User: How does a helical minibinder grip a broad β-sheet where hydrophobic side chains lie among polar and charged ones, with phenylalanines on the flanking loops? My target is TATA-box-binding protein.

Target sequence: MAAAKSKKVEKPEDSLKVQNIVATTSLEEEVSLSKLARTQPNTEYNPETFPGLVLRIKQPKSAVLVFSSGNLVCTGVKSIAQVREVIDQVIKQLKKIGVHVKIKPKINVQNIVASGSINLDLNLNTLSLELENTEYEPEQFPGLVYKLEDPTATFLLFSNGKLVCTGTKNKEQLEESMKQLNKNVRAALKRLKEKGGEASETPAKELTSEDVF

Starting binder: GALEMLEKFQEELRKSGLSFEEKMKDVTLAVTYIALNMGPSRKEKREIFRAAKEFGKEGLKKANEEAGEEPDEEEDNMKLAIFLANLIPFLLNN

Modelled complex:
């Protein structure tokens, strides 16, 4: 008889791993993008195509969109501390071209993307019919899209129980969203199990190729 | 307009030697700007999302071909999901 090895059950929020952060800020200084592009490495600027300059930072590995207004969009990092590190490096590079930032810029976190798992195999067709605020179109995208409203977050659920969480702006919101997702999914599975004593002929959702994801 | 701006930006990225990850970061930056500053309509937001999704799928396919590796469907789905997740709050959450 082969003994099954027990795995310790972790809280669902403990599986969360931040995968990316999108943040914005303003330096409150005008920036000559043409001068930055001419004098600094790791820049890409084509104003005929797009009004911002892309500046790549090696450590932490990230990209920053710089506008002539001094507005920045930063992404590619996995912590708020790293956002600050990247902004500080941009400020240092701007000093080399005569731009002196006179403030400590306020960081506005716009989105935190995290991956995680509820450690359940899921029937996404059945789950999408039981949960509200879902969209599941496997021909378009293999994940179930679930919009949680309190806390506000959007989840992409996969049949192996892995997920991606987006639309959160801080760690508390992210963790609470994951807890609520786990609660909602488990409640839905319980309701489905109770219905499973009855024959079900409910059709899977069928959507046309024009449906939005 | 907003969609034309994104599509021209994506075309420059197609011609670049950038990695899949670098291209996805750049599209994320561009979409963030467009959503926050250009006021795209709900219809335009859906069109932008579709264009970005197709660009991401294309980029994954190209990256797999260049590496000479057989695609891992679960890993590719997760990579695409993470990319699209960066865009969803700006384009699909009203």

Expert: It has to cover the hydrophobic surface while leaving polar groups with partners or access to water. All structures and outcomes here are computed predictions, not measurements. Each trial mutates the running best, initially your starting binder.

User: Do F to A at position 9 and N to R at position 86 reduce binding?

Expert: Yes, predicted binding falls. Binder A9 loses the ring contact with target F50, while R86 trades a hydrogen bond to target N20 for a backbone one to N111. Either loss could matter.

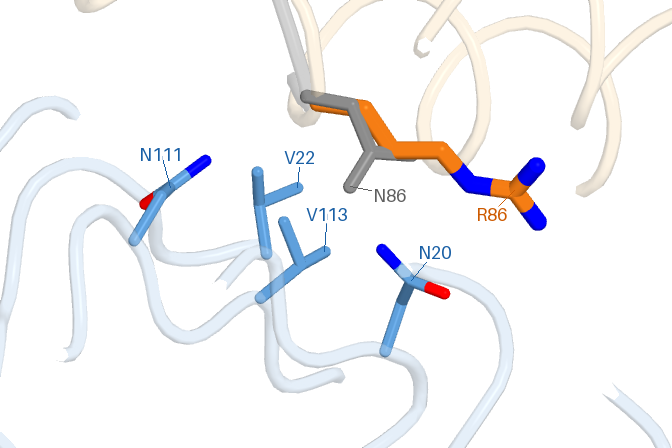
N to R at position 86 near target N20 and N111, with the old side chain gray, the new orange and target residues blue. Each close-up shows one of several predicted models, with close polar atoms joined by dashes; the description keeps to bonds found in a majority of the models.

User: Can L to K at position 36 with I to M at position 48 out-bind the running best?

Expert: Yes, it is predicted to, and both mutations carry forward. Binder position 36 only grazes the target either way, and 48 makes no lasting contact. Binder I34 now meets target F50, but the contacts offer little explanation.

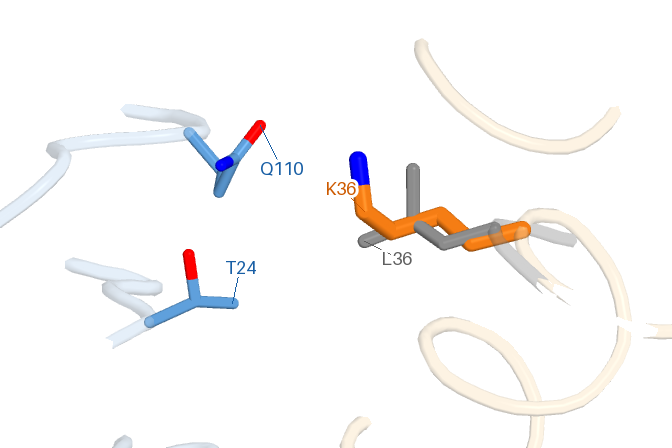
L to K at position 36, beside target T24 and Q110.

User: What verdict would you give D to W at position 26 with E to D at position 74?

Expert: Very unfavourable; predicted binding drops sharply. Binder W26 lies against target V54, R56 and A63 but gives up the salt bridge to R56. The shorter binder D74 loses the hydrogen bond to target N160. Added bulk apparently cannot replace these polar pairings.

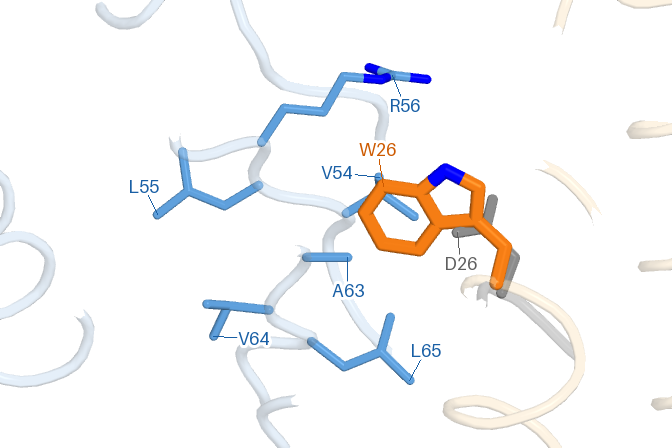
D to W at position 26, beside target V54, R56 and A63.

User: Is the binder better with L to W at position 29 and E to Q at position 74?

Expert: No, it is predicted to be far poorer. Binder L29 nestles against target A63 to L65 and V73 to T75. Tryptophan reaches target V54 but loses V64 and C74, suggesting an awkward fit. Binder Q74 also drops the bond to target N160.

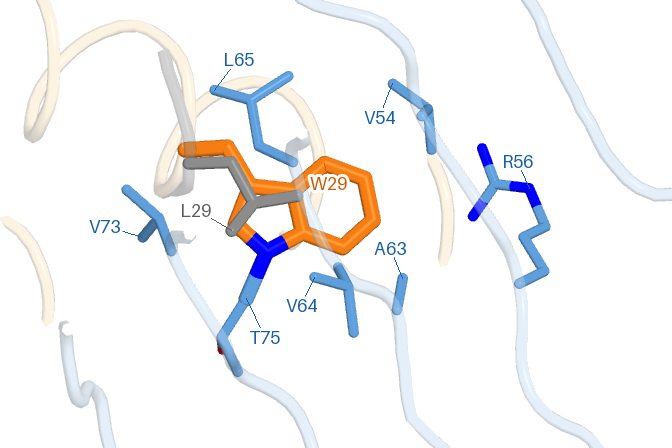
L to W at position 29, among target V54, L65 and V73.

User: Do L to M at position 18 and K to V at position 25 reduce binding?

Expert: Yes, modelled binding weakens. Binder position 18 slips away from target R56, and V25 only brushes target A63, T75 and G76, where lysine rested. Valine may be too short, and it is less suited to helices.

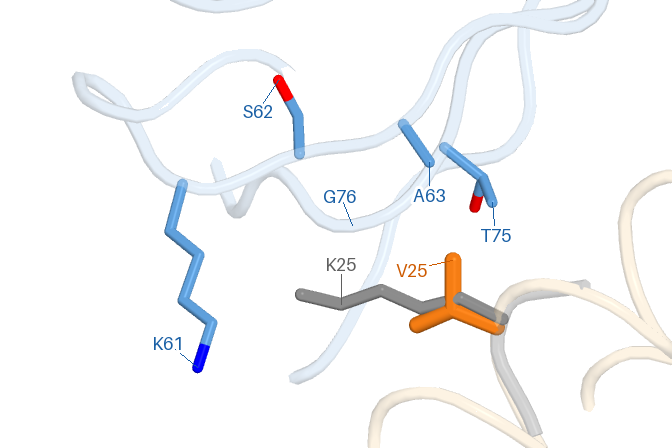
K to V at position 25, near target A63, T75 and G76.

User: Can E to R at position 12 with K to D at position 57 beat the running best?

Expert: No, it falls far short in the prediction. Binder R12 exchanges contact with target T49 for a salt bridge to E44 and a hydrogen bond to N46. Binder D57 loses lysine's bond to the target Q140 backbone, though binder K53 picks one up. These contacts do not explain so large a drop.

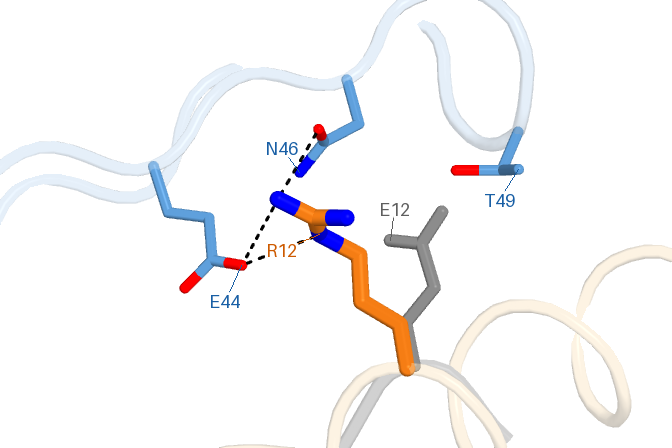
E to R at position 12, near target E44, N46 and T49.

User: How would you judge Y to M at position 33 with I to L at position 82?

Expert: Unfavourable; expected binding goes down. Binder M33 still meets target F50, P51 and F67, and L82 adds target V164 to Q19, while binder N86 packs less against target N20. The target's phenylalanines may prefer an aromatic neighbour, but neither mutation is tested alone.

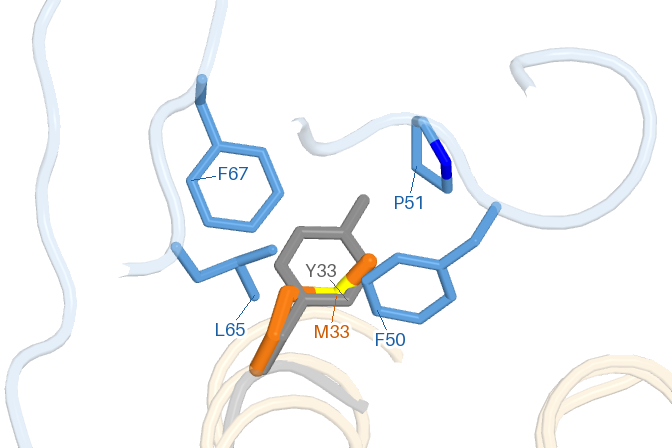
Y to M at position 33, beside target F50, P51 and F67.

User: Do A to W at position 30 and R to Q at position 46 make a better binder?

Expert: No, a poorer one by prediction. Binder W30 touches target F50 as alanine did, but binder Y33 loses target P51, perhaps through crowding. Neutral Q46 also forfeits the binder's salt bridge to target E135.

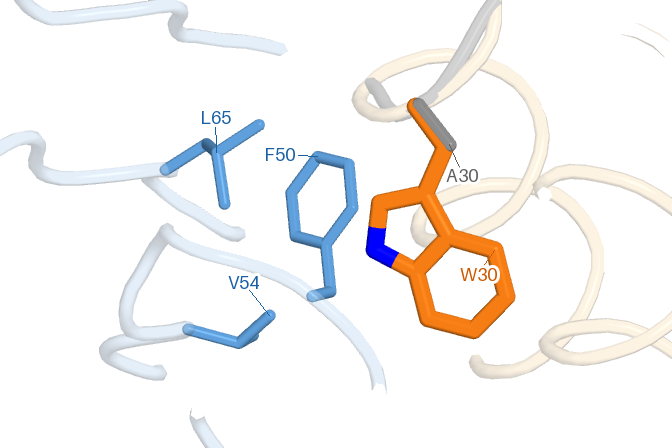
A to W at position 30, near target F50, V54 and L65.

User: Do K to M at position 53 and A to G at position 85 reduce binding?

Expert: No, predicted binding rises, and both are kept. Binder M53 only skims target Q140 and F141. G85 loses the methyl contacts with target V113 and T166 but retains backbone hydrogen bonds to N111 and T166. Binder A81 gains target V164, so the helix may settle closer, though glycine cannot take sole credit.

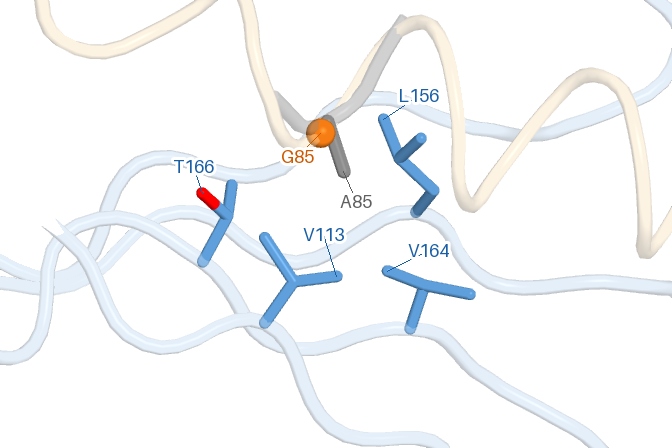
A to G at position 85, near target V113, V164 and T166.

User: Can N to D at position 77 with G to A at position 85 out-bind that design?

Expert: No, it is predicted to fall short. The restored methyl regains target V113 and T166, and binder A81 loses target V164 again, consistent with a tight fit. However, binder D77 also loses target F158, so the cause remains uncertain.

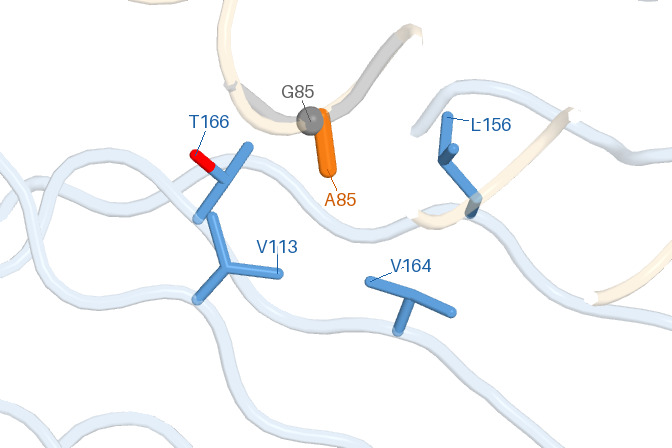
G to A at position 85, near target V113, V164 and T166.

User: What is your verdict on M to E at position 5 with L to P at position 29?

Expert: Strongly unfavourable; computed binding plunges. Charged E5 abandons the binder's hold from that position on target F50 and P51. Binder P29 loses target A63, V64 and C74 and, lacking a backbone NH, probably distorts its helix.

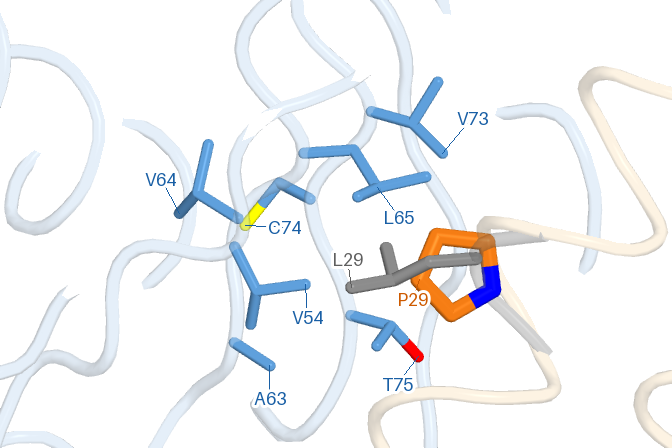
L to P at position 29, among target A63, L65, V73 and T75.

User: Is the version with I to S at position 82 and F to H at position 90 better?

Expert: No, it is modelled as a poorer binder. Binder S82 hardly reaches target Q19, where isoleucine rested, and H90 lets go of target V22 and Q110. Both remove hydrophobic surface that probably helps cover the sheet.

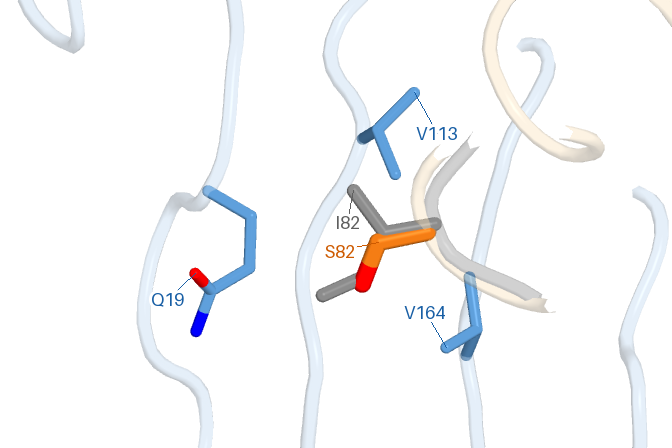
I to S at position 82, near target Q19, V113 and V164.

User: Do K to M at position 25 and N to S at position 86 weaken binding?

Expert: No, predicted binding strengthens, and both join the running best. Binder M25, long like lysine but uncharged, keeps target A63, T75 and G76 and adds K61 and S62. S86 preserves the hydrogen bond to target N20 and adds a backbone one to N111. Binder K36 also bonds to target Q110. Either mutation could drive the gain.

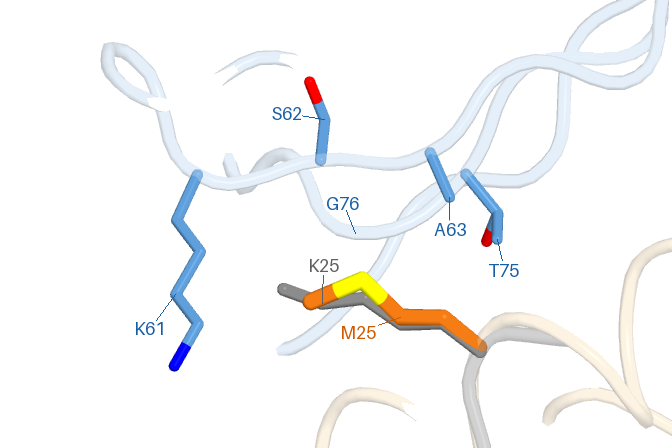
K to M at position 25, beside target K61, S62, A63 and T75.

User: Can S to Y at position 86 with F to S at position 90 out-bind the running best?

Expert: No, its predicted binding is weaker. Binder Y86 leans on target N20 and V113 without serine's hydrogen bonds, and S90 leaves target V22 and Q110. The new ring seems a poor exchange for those losses.

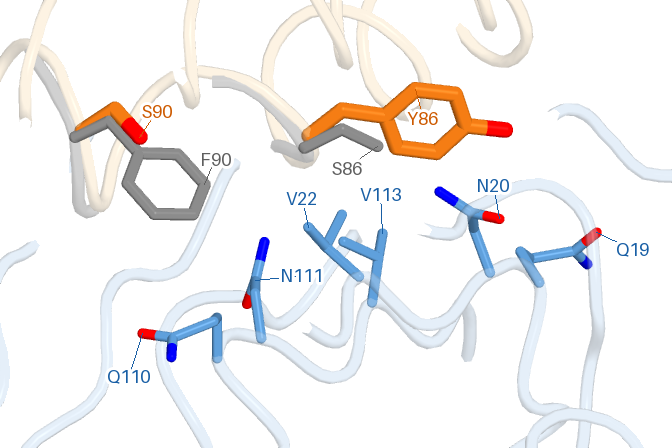
S to Y at position 86 and F to S at position 90, near target N20, V22 and Q110.

User: How do you rate D to W at position 26 with L to F at position 92?

Expert: Very unfavourable; modelled binding falls steeply. Binder F92 finds target F213, where leucine had no stable partner, but W26 again sacrifices the salt bridge to target R56. A repeated large drop with a different companion mutation points toward position 26.

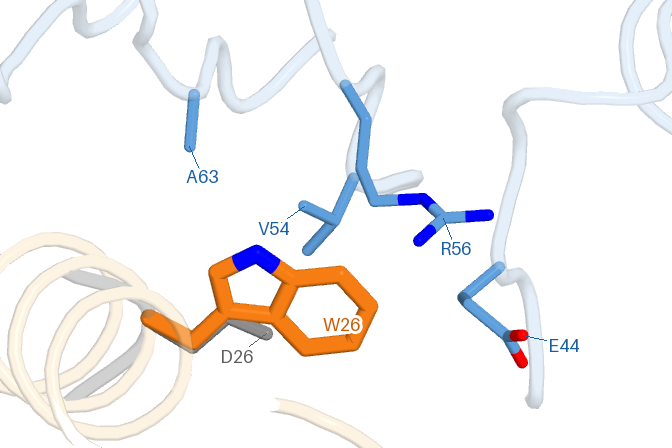
D to W at position 26, beside target E44, V54 and R56.

User: Is the binder improved by M to W at position 5 and L to D at position 18?

Expert: No, it is expected to bind less well. Binder W5 keeps target F50 but swaps P51 for T49. D18 turns a packing contact with target R56 into a salt bridge, yet sits near target E44, whose like charge may cancel the benefit.

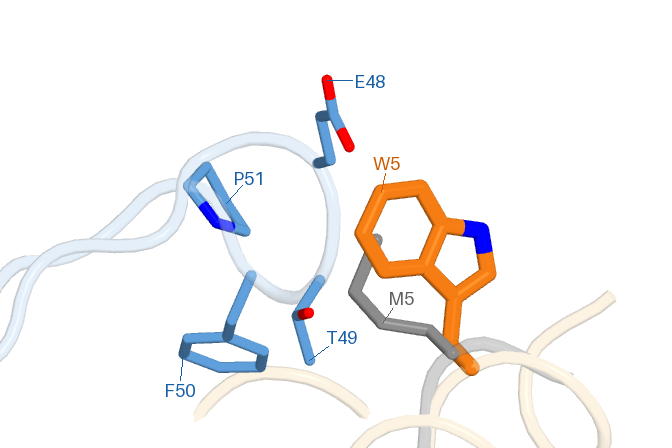
M to W at position 5, near target T49, F50 and P51.

User: Do D to F at position 26 and A to F at position 81 reduce binding?

Expert: Yes, predicted binding declines. Binder F81 extends beyond target F158 and V164 to F141, P142, G143 and L156. F26 loses the salt bridge to target R56, although binder E22 forms one instead. These gains may soften the loss.

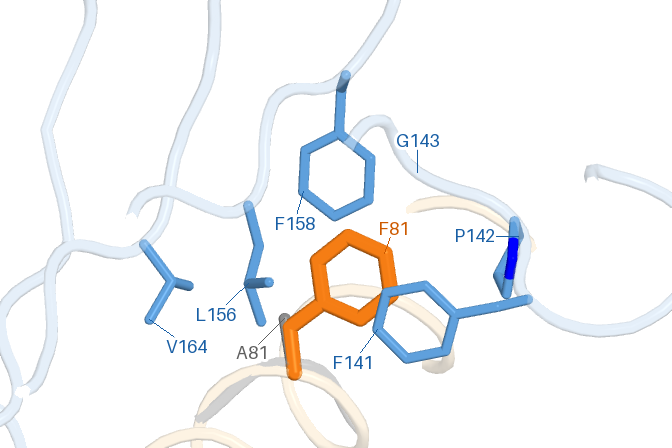
A to F at position 81, among target F141, L156 and F158.

User: Which design is best overall?

Expert: The one from trial 13, predicted to bind far better than the start. It carries M25, K36, M48, M53, G85 and S86.

Its sequence: GALEMLEKFQEELRKSGLSFEEKMMDVTLAVTYIAKNMGPSRKEKREMFRAAMEFGKEGLKKANEEAGEEPDEEEDNMKLAIFLGSLIPFLLNN

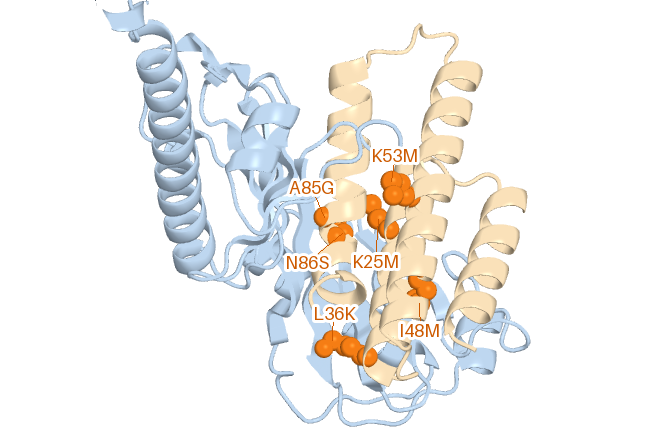
The final complex, with the target pale blue, the binder pale orange and side chains that differ from the start as orange spheres.

User: What does this target want from a binder?

Expert: The predictions favour two closely fitted helices, though paired mutations leave individual preferences as inferences. On one binder helix, long, uncharged M25 and aliphatic L29 cover the sheet, aromatic Y33 joins nearby M5 and F9 around target F50, and acidic D26 pairs with target R56. On the other, small G85 and S86 hydrogen-bond to the sheet, flanked by hydrophobic I82, I88 and F90. Binder R46, K57 and E74 supply polar links to target E135, Q140 and N160.

The predictions disfavour aromatic rings at binder position 26, tryptophan or proline at 29, bulky residues at 86, and polar replacements at 5, 82 or 90. Extra contact offers no assured gain when it costs a salt bridge or hydrogen bond.